Side-chain replacements in a nanobody against a glyoxalase

The target is a glyoxalase from Actinomycetota, possibly one domain of the protein: MPSTTSSITEIGRVIIPVADQDRALAFYTEKLGLDVIADIPFGEGDRWIEVAPPGARTAVAFGPVLDGRVGVPTGVSFKTPDADALHDELAARGVDVDDVIAPPGAPRMFFFRDADSNTLHAAQEV

The starting nanobody is: EVQLVESGGGLVQAGGSLRLSCVASGITFGFLVAAWYRQPPGNERDWVATIYLGGTGYADSVKGRFTVSRDNAKNTLYLQMNSLEPEDTATYYCWDFQRKIWGQGTLVTVSS

Here is the predicted structure of the unmutated complex.
């Protein structure tokens, strides 16, 4: 019998709205420690920028601010071997972090904001 | 300004089903991490279910019978309760982990 197969191989990137690509790049590289995967000119004044953790296949890319709104709940959830350690590192670097929480039935996690006040999430690997 | 209001409680016979709702007001987006708790008469609040970005979790006593879900467009958290038992009798509360607020509760009474 035929089975459904997919020509989709990966989620390549997730687009996060930013007002200033240089400021966003500095945040994701300097504060979060992500690598620059791509930084390619695209049209006049525009750039295609992707950042990712070392060795990761899925990237975060920077897109335009929609409807003039700054700061959205992105739905992006980073994994970390130690949520408390990551929280403390980000706090020491001046990142706007919420307290670590340990909801029953869920891993340790916290929410934080990027330079455009987008909400990001980090959760401890199980 | 954010308030949580539970509803959908009532009297139900053992084996029955009930769907609770928790509506949030005063927020611009829905629940990110939230839970249902319950407080049986004369007892402490017990955890029932959690919903978060990565999935859901359930107390052993309700696993397979209860389902937590959400509709963020309506700022509403749900608890679907099936195969109810008298031991499920309690006041049910929703909890928002990000904003650290409780609702006022909705009473569920399960009779034999």
């Amino acid at each position: 019998m035929p089975s459904t197969t997919s020509s989709i191989t990966e989620i390549g990137r997730v687009i996060i709205p930013v007002a200033d690509q240089d400021r966003a790049l500095a945040f994701y590289t300097e504060k979060l420690g992500l690598d620059v995967i791509a930084d390619i000119p695209f049209g006049e004044g525009d750039r295609w920028i992707e950042v990712a953790p070392p060795g990761a296949r899925t990237a975060v890319a920077f897109g335009p601010v929609l409807d003039g709104r700054v700061g959205v709940p992105t739905g992006v959830s980073f994994k970390t071997p130690d949520a408390d350690a990551l929280h403390d590192e980000l706090a020491a670097r001046g990142v706007d972090v919420d307290d670590v929480i340990a909801p029953p039935g869920a891993p340790r996690m916290f929410f934080f904001r990027d330079a455009d006040s987008n909400t990001l999430h980090a959760a401890q690997e199980v | 300004e954010v308030q949580l209001v539970e509803s959908g409680g009532g009297l139900v016979q053992a084996g029955g089903s009930l769907r609770l709702s928790c509506v949030a007001s005063g927020i611009t987006f829905g629940f990110l991490v939230a839970a249902w708790y319950r407080q049986p008469p004369g007892n402490e609040r017990d955890w029932v279910a959690t919903i978060y970005l990565g999935g859901t979790g359930y107390a052993d006593s309700v696993k397979g019978r209860f389902t937590v879900s959400r509709d963020n467009a309506k700022n509403t958290l749900y608890l679907q309760m099936n195969s109810l038992e008298p031991e499920d009798t309690a006041t049910y509360y929703c909890w928002d982990f990000q904003r650290k607020i409780w609702g006022q509760g909705t009473l569920v009474t399960v009779s034999s």

Residues are numbered sequentially along each chain, not by an antibody scheme. Every structure and every verdict on binding here comes from computation, not measurement.

The nanobody sits against a proline-rich target loop, I101 to P107, and the neighboring strands. Its W47, Y52 and F97 line that loop, and its T50 hydrogen-bonds to the backbone of target P104. In CDR1, F29 meets target P73, while L32 and V33 share target F111. Binder L53 rests on target H121, and binder K100 forms a salt bridge with target D99. Each step modifies the parent sequence, the best design so far.

1. L32->V + L53->F + F97->L is predicted to destabilize the complex. The original side chains touch target F111, H121 and the proline-rich loop, respectively. All three remain hydrophobic, so shape may matter, but the variant has no reliable pose and no single replacement can be blamed.

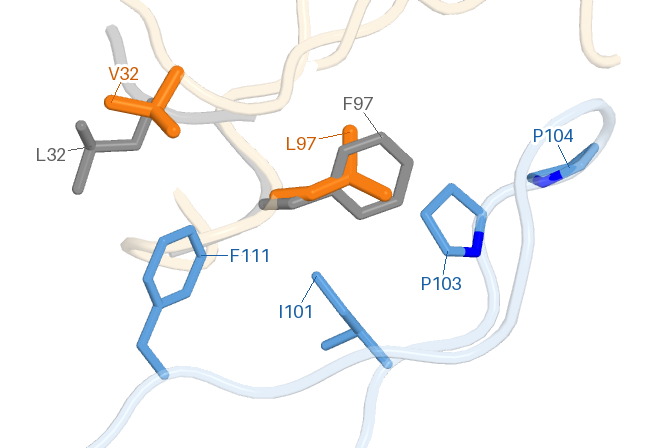
F97->L and L32->V near target I101, P103, P104 and F111, with old side chains gray, new ones orange and target residues blue. Dashes in these pictures mark polar contacts in a single prediction; the discussion ignores those that don't recur across predictions.

2. L32->E leaves predicted affinity about the same. Glutamate lies against target F111 as leucine does, probably through its methylene groups, which suggests that this contact tolerates a charged tip. The parent sequence keeps L32.

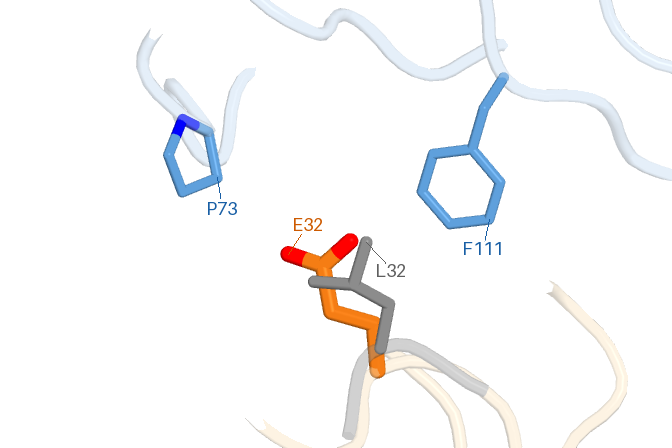
L32->E beside target P73 and F111.

3. F29->Y + G55->S + G57->K is expected to give a much weaker binder. In the parent sequence, F29 leans on target P73, G55 has no consistent partner, and G57 grazes target G105. The variant cannot be placed with confidence, so contacts do not reveal the cause.

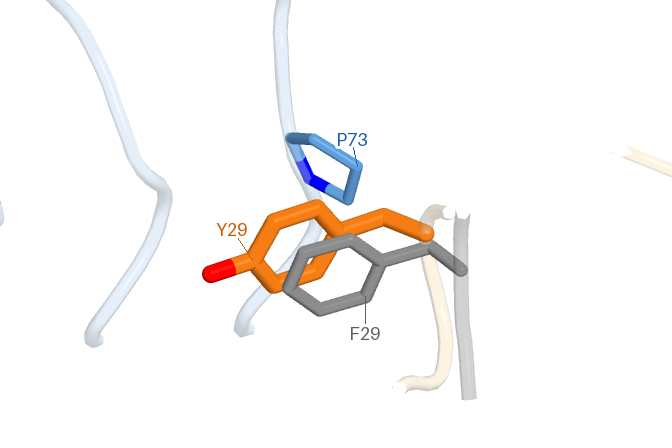
F29->Y beside target P73.

4. L53->N is computed to be roughly neutral and is not kept. Leucine touches target H121, whereas the polar asparagine finds no lasting partner. That leucine contact therefore seems to contribute little.

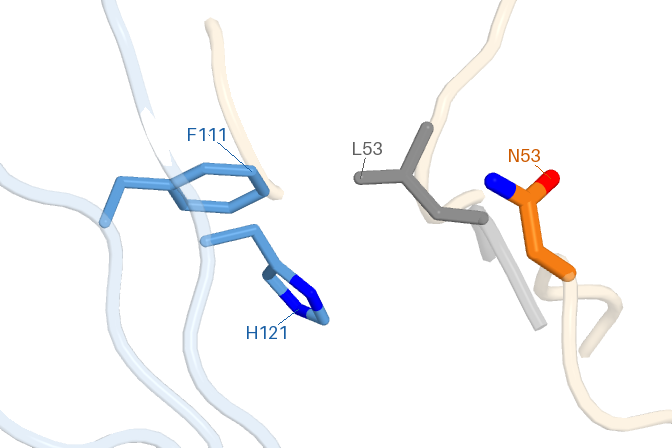
L53->N near target F111 and H121.

5. With G57->R, predicted affinity decreases sharply. Glycine only brushes target G105, and a long, charged side chain may be hard to accommodate so near the loop. There is no dependable pose to confirm this.

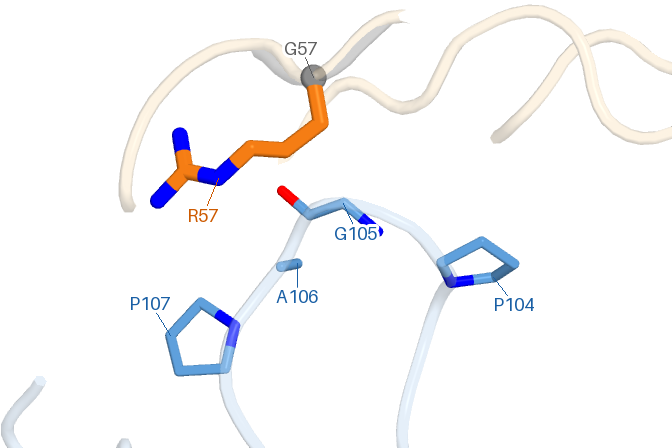
G57->R, overlaid on the parent's pose, by target P104 to P107.

6. Y52->M is computed to be unfavorable. The tyrosine covers target A106, P107 and M109, and aromatic rings generally stack well on proline. Flexible methionine plausibly matches this patch less well, though its placement is uncertain.

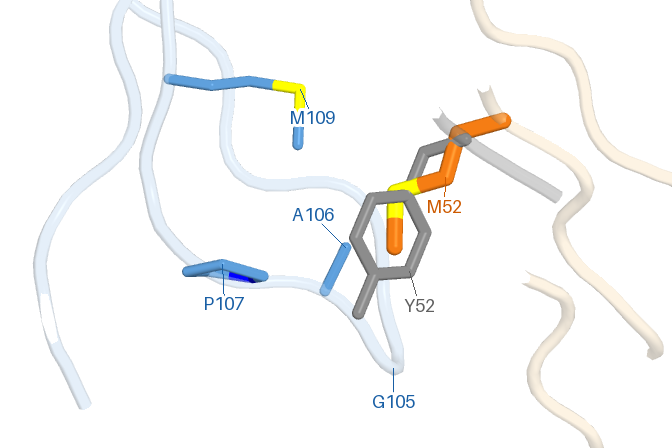
Y52->M with target G105, A106, P107 and M109.

7. F29->Y + F97->P + Q98->K is predicted to stabilize the complex, and the variant becomes the parent sequence. Y29 keeps target P73, adds V72 and hydrogen-bonds to R69. P97 holds target I101 and P103 but gives up P104. Where glutamine scarcely reaches target D98, binder K98 forms a salt bridge with it and also lies on target F111, albeit near the target's positive R113. Binder V33 loses target P103 and M109. The new contacts apparently outweigh these costs, but this step alone cannot divide the credit.

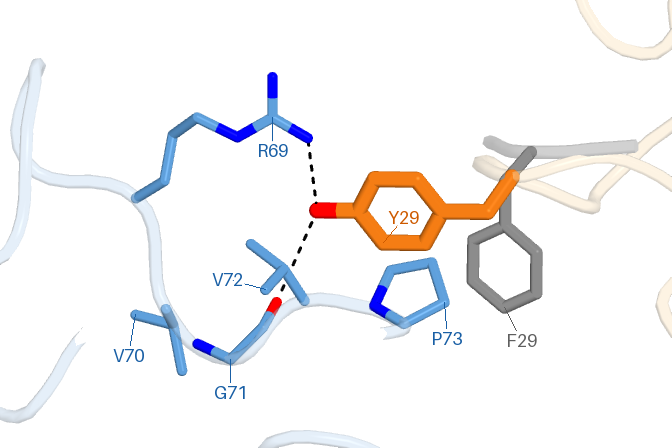
F29->Y along target R69 to P73.

8. Y52->S is expected to make a far weaker binder. Serine loses target P107 and only skims A106 and M109, while binder Y29 slips off target V72. A hydroxyl without the ring seems too small to cover this nonpolar patch.

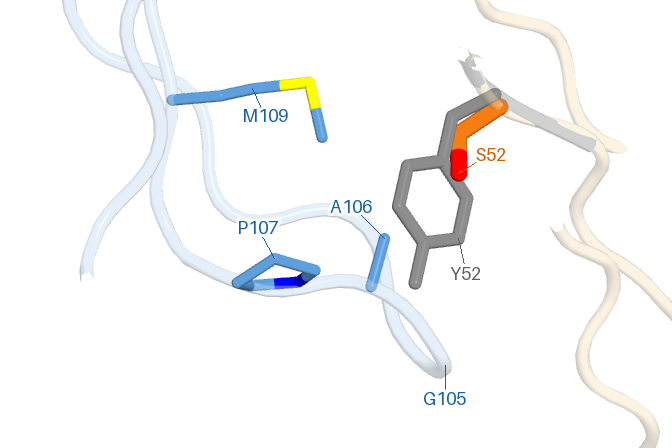
Y52->S facing target A106, P107 and M109.

9. T50->E is predicted to destabilize the complex severely. Threonine hydrogen-bonds to the backbone of target P104, where proline offers only a carbonyl acceptor. Glutamate is longer and, when charged, cannot donate to that oxygen. This is a likely explanation, although no trustworthy pose emerges.

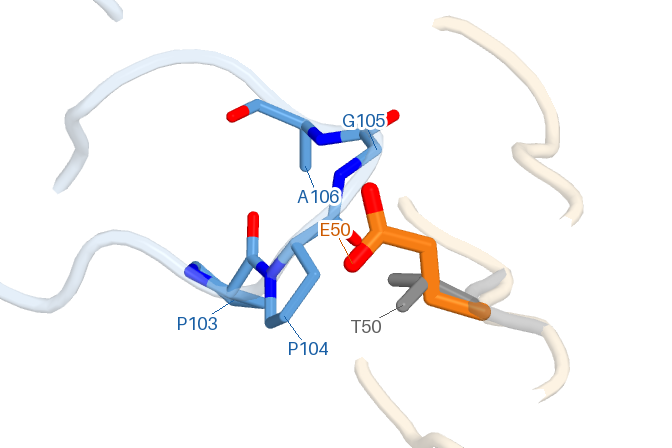
T50->E, superimposed on the parent's pose, near target P103 to A106.

10. Predicted affinity decreases steeply with Y52->R. The variant's position is unresolved, but it trades the ring lying on target A106, P107 and M109 for a flexible cation, which presumably suits that uncharged surface poorly.

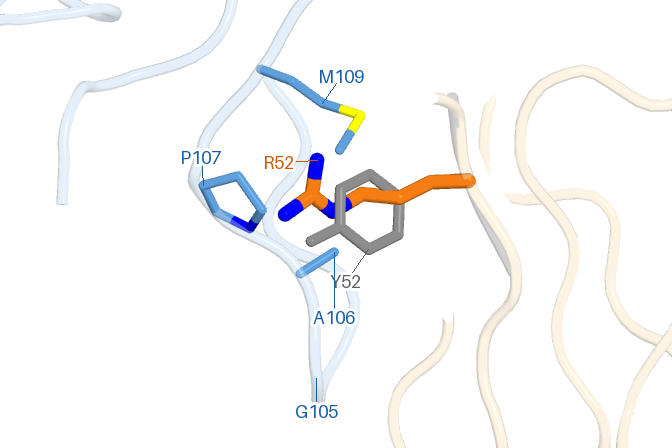
Y52->R, laid onto the parent's pose, with target A106, P107 and M109.

11. G57->H is computed to be unfavorable. Unlike glycine, with its glancing touch, histidine hydrogen-bonds to the backbone of target G105 and presses on G105 and A106. Binder V33 also regains target P103. These added contacts do not explain the result; together with step 5, it suggests that glycine's small size or backbone freedom matters.

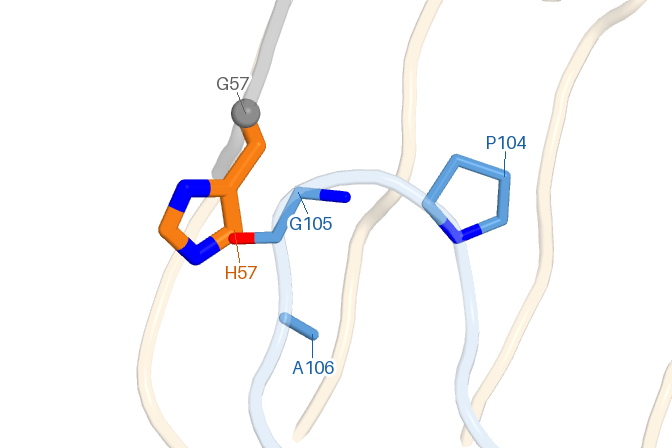
G57->H next to target P104, G105 and A106.

12. K98->Q, a reversion, decreases predicted affinity. Glutamine still contacts target F111, but the salt bridge to target D98 becomes a neutral hydrogen bond. This isolates one part of step 7 and implies that the charge pair is worth having despite nearby target R113.

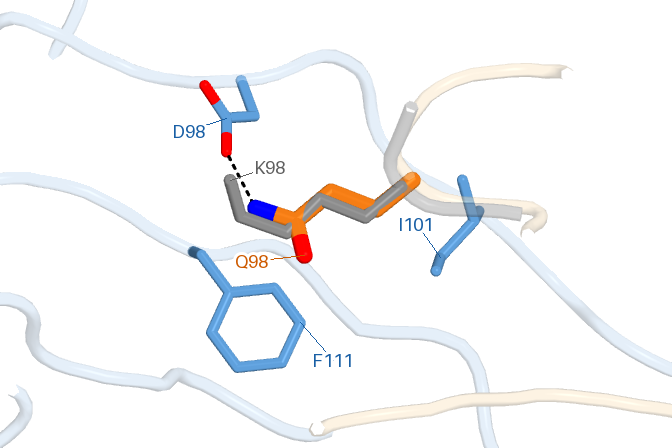
K98->Q among target D98, I101 and F111.

13. L53->P increases predicted affinity and is carried into the parent sequence. Proline retains the contact with target H121 and adds one with F111. Its compact ring may fit against both while stiffening CDR2, benefits that asparagine in step 4 would not offer.

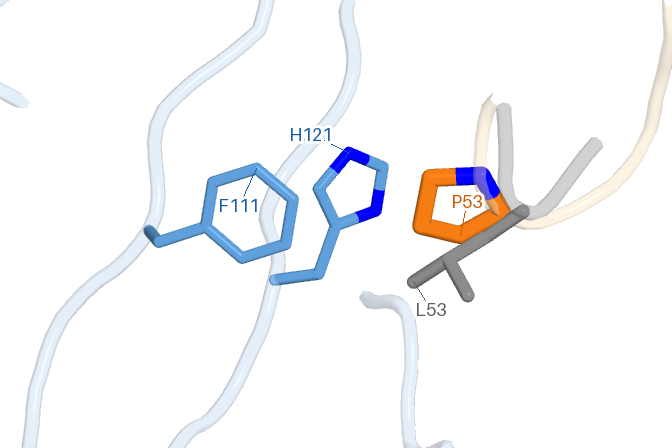
L53->P beside target F111 and H121.

14. P53->L + P97->Y + K98->Q is computed to be strongly unfavorable. L53 keeps target H121 but exchanges F111 for S77. Q98 loses the salt bridge and only grazes target F111 and T119. Y97 meets target I101 and P103 as proline does, and binder V33 recovers target M109. Steps 12 and 13 already argue against both reversions, so the tyrosine's own effect is unknown.

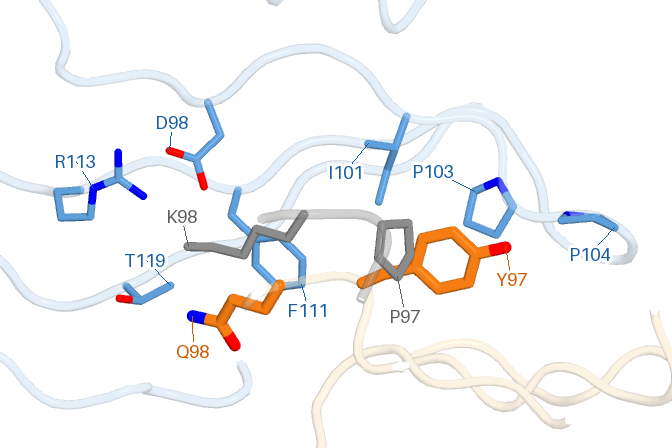
P97->Y and K98->Q around target D98, I101, P103, F111 and T119.

15. L32->N + Y52->L + P97->W is expected to yield a much weaker binder. The replaced residues touch target F111, M109 and both ends of the loop, and the variant settles into no convincing pose. Losing the ring at binder position 52 fits the earlier results, but the other replacements may contribute.

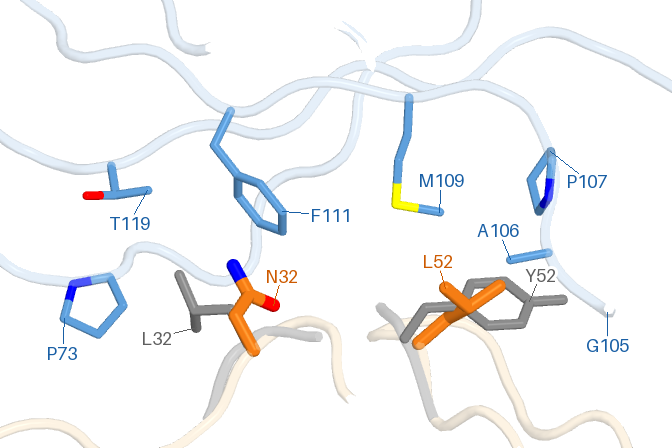
Y52->L and L32->N, overlaid on the parent's pose, near target A106, P107, M109 and F111.

16. Y29->S + Y52->F + G57->H is predicted to destabilize the complex greatly. S29 lets go of target V72 and P73, and binder K98 leaves target F111. F52 preserves the tyrosine's packing, while H57 again bonds to the backbone of target G105. The lost CDR1 contacts and the histidine are plausible causes; whether phenylalanine alone would serve stays open.

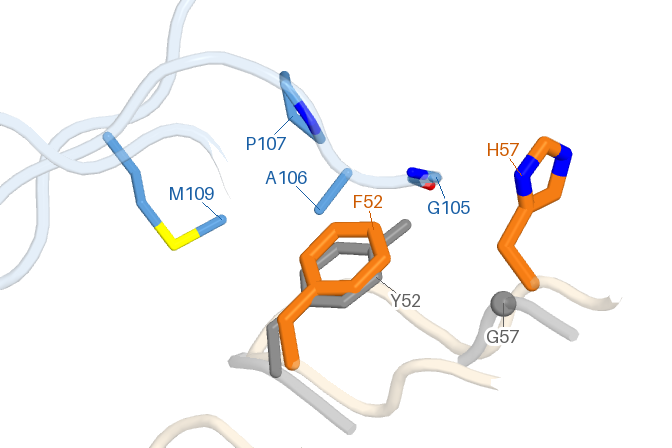
Y52->F and G57->H by target G105, A106, P107 and M109.

17. With V33->W, predicted affinity decreases markedly. Valine sits on target I101 and F111, whereas tryptophan reaches A106 and M109 instead. Although binder K98 gains target I101, binder Y29, Y52 and P53 lose target V72, M109 and F111, respectively. The bulky indole appears to disturb packing across the interface.

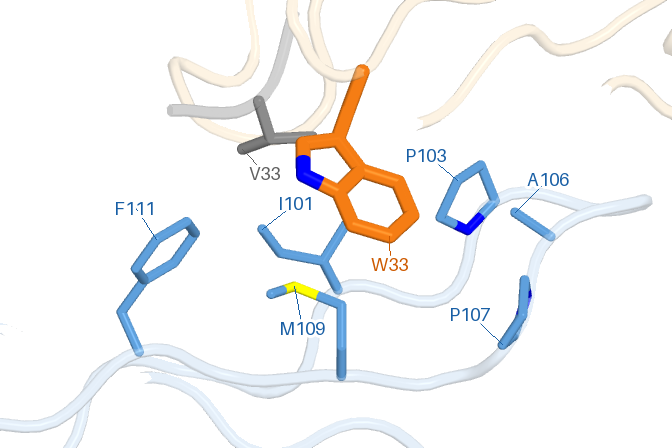
V33->W amid target I101, A106, M109 and F111.

The best design is that of step 13, carrying F29->Y + L53->P + F97->P + Q98->K. It is expected to be a much stronger binder than the starting nanobody, and its modelled interface is moderately confident.

Its sequence is: EVQLVESGGGLVQAGGSLRLSCVASGITYGFLVAAWYRQPPGNERDWVATIYPGGTGYADSVKGRFTVSRDNAKNTLYLQMNSLEPEDTATYYCWDPKRKIWGQGTLVTVSS

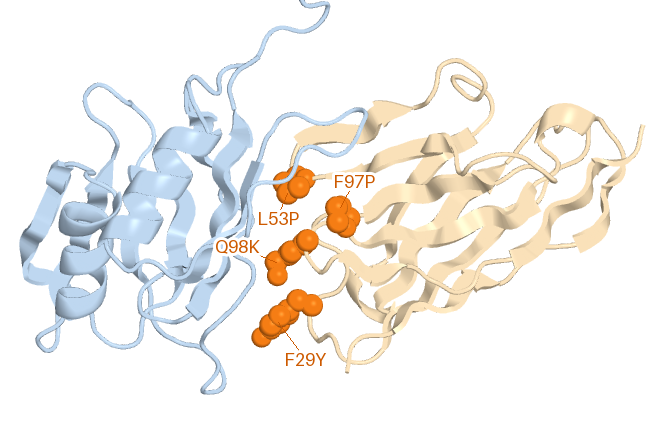
The whole final complex, with the target pale blue, the binder pale orange and side chains that differ from the start as orange spheres.

Against this target, the predictions favor a binder that follows the proline-rich loop closely. That means an aromatic ring at binder position 52 over target A106, P107 and M109, with tyrosine the supported choice, and a short hydrogen-bond donor, T50, at the backbone of target P104. Binder W47 also lines the loop but is untested.

Around target I101, F111 and H121, compact nonpolar side chains fare well in the predictions: V33, P53 and possibly P97. Positive charge is favored opposite the target's acidic pair, with binder K98 at D98 and the untested K100 at D99. Binder Y29 covers target V72 and P73, though its benefit, like that of P97, is never isolated. Binder position 32 appears more forgiving, accepting glutamate in the starting design.

The predictions disfavor removing the ring at binder position 52, adding tryptophan's bulk at 33, putting glutamate at 50, or replacing G57 with a large side chain, even one that makes new contacts.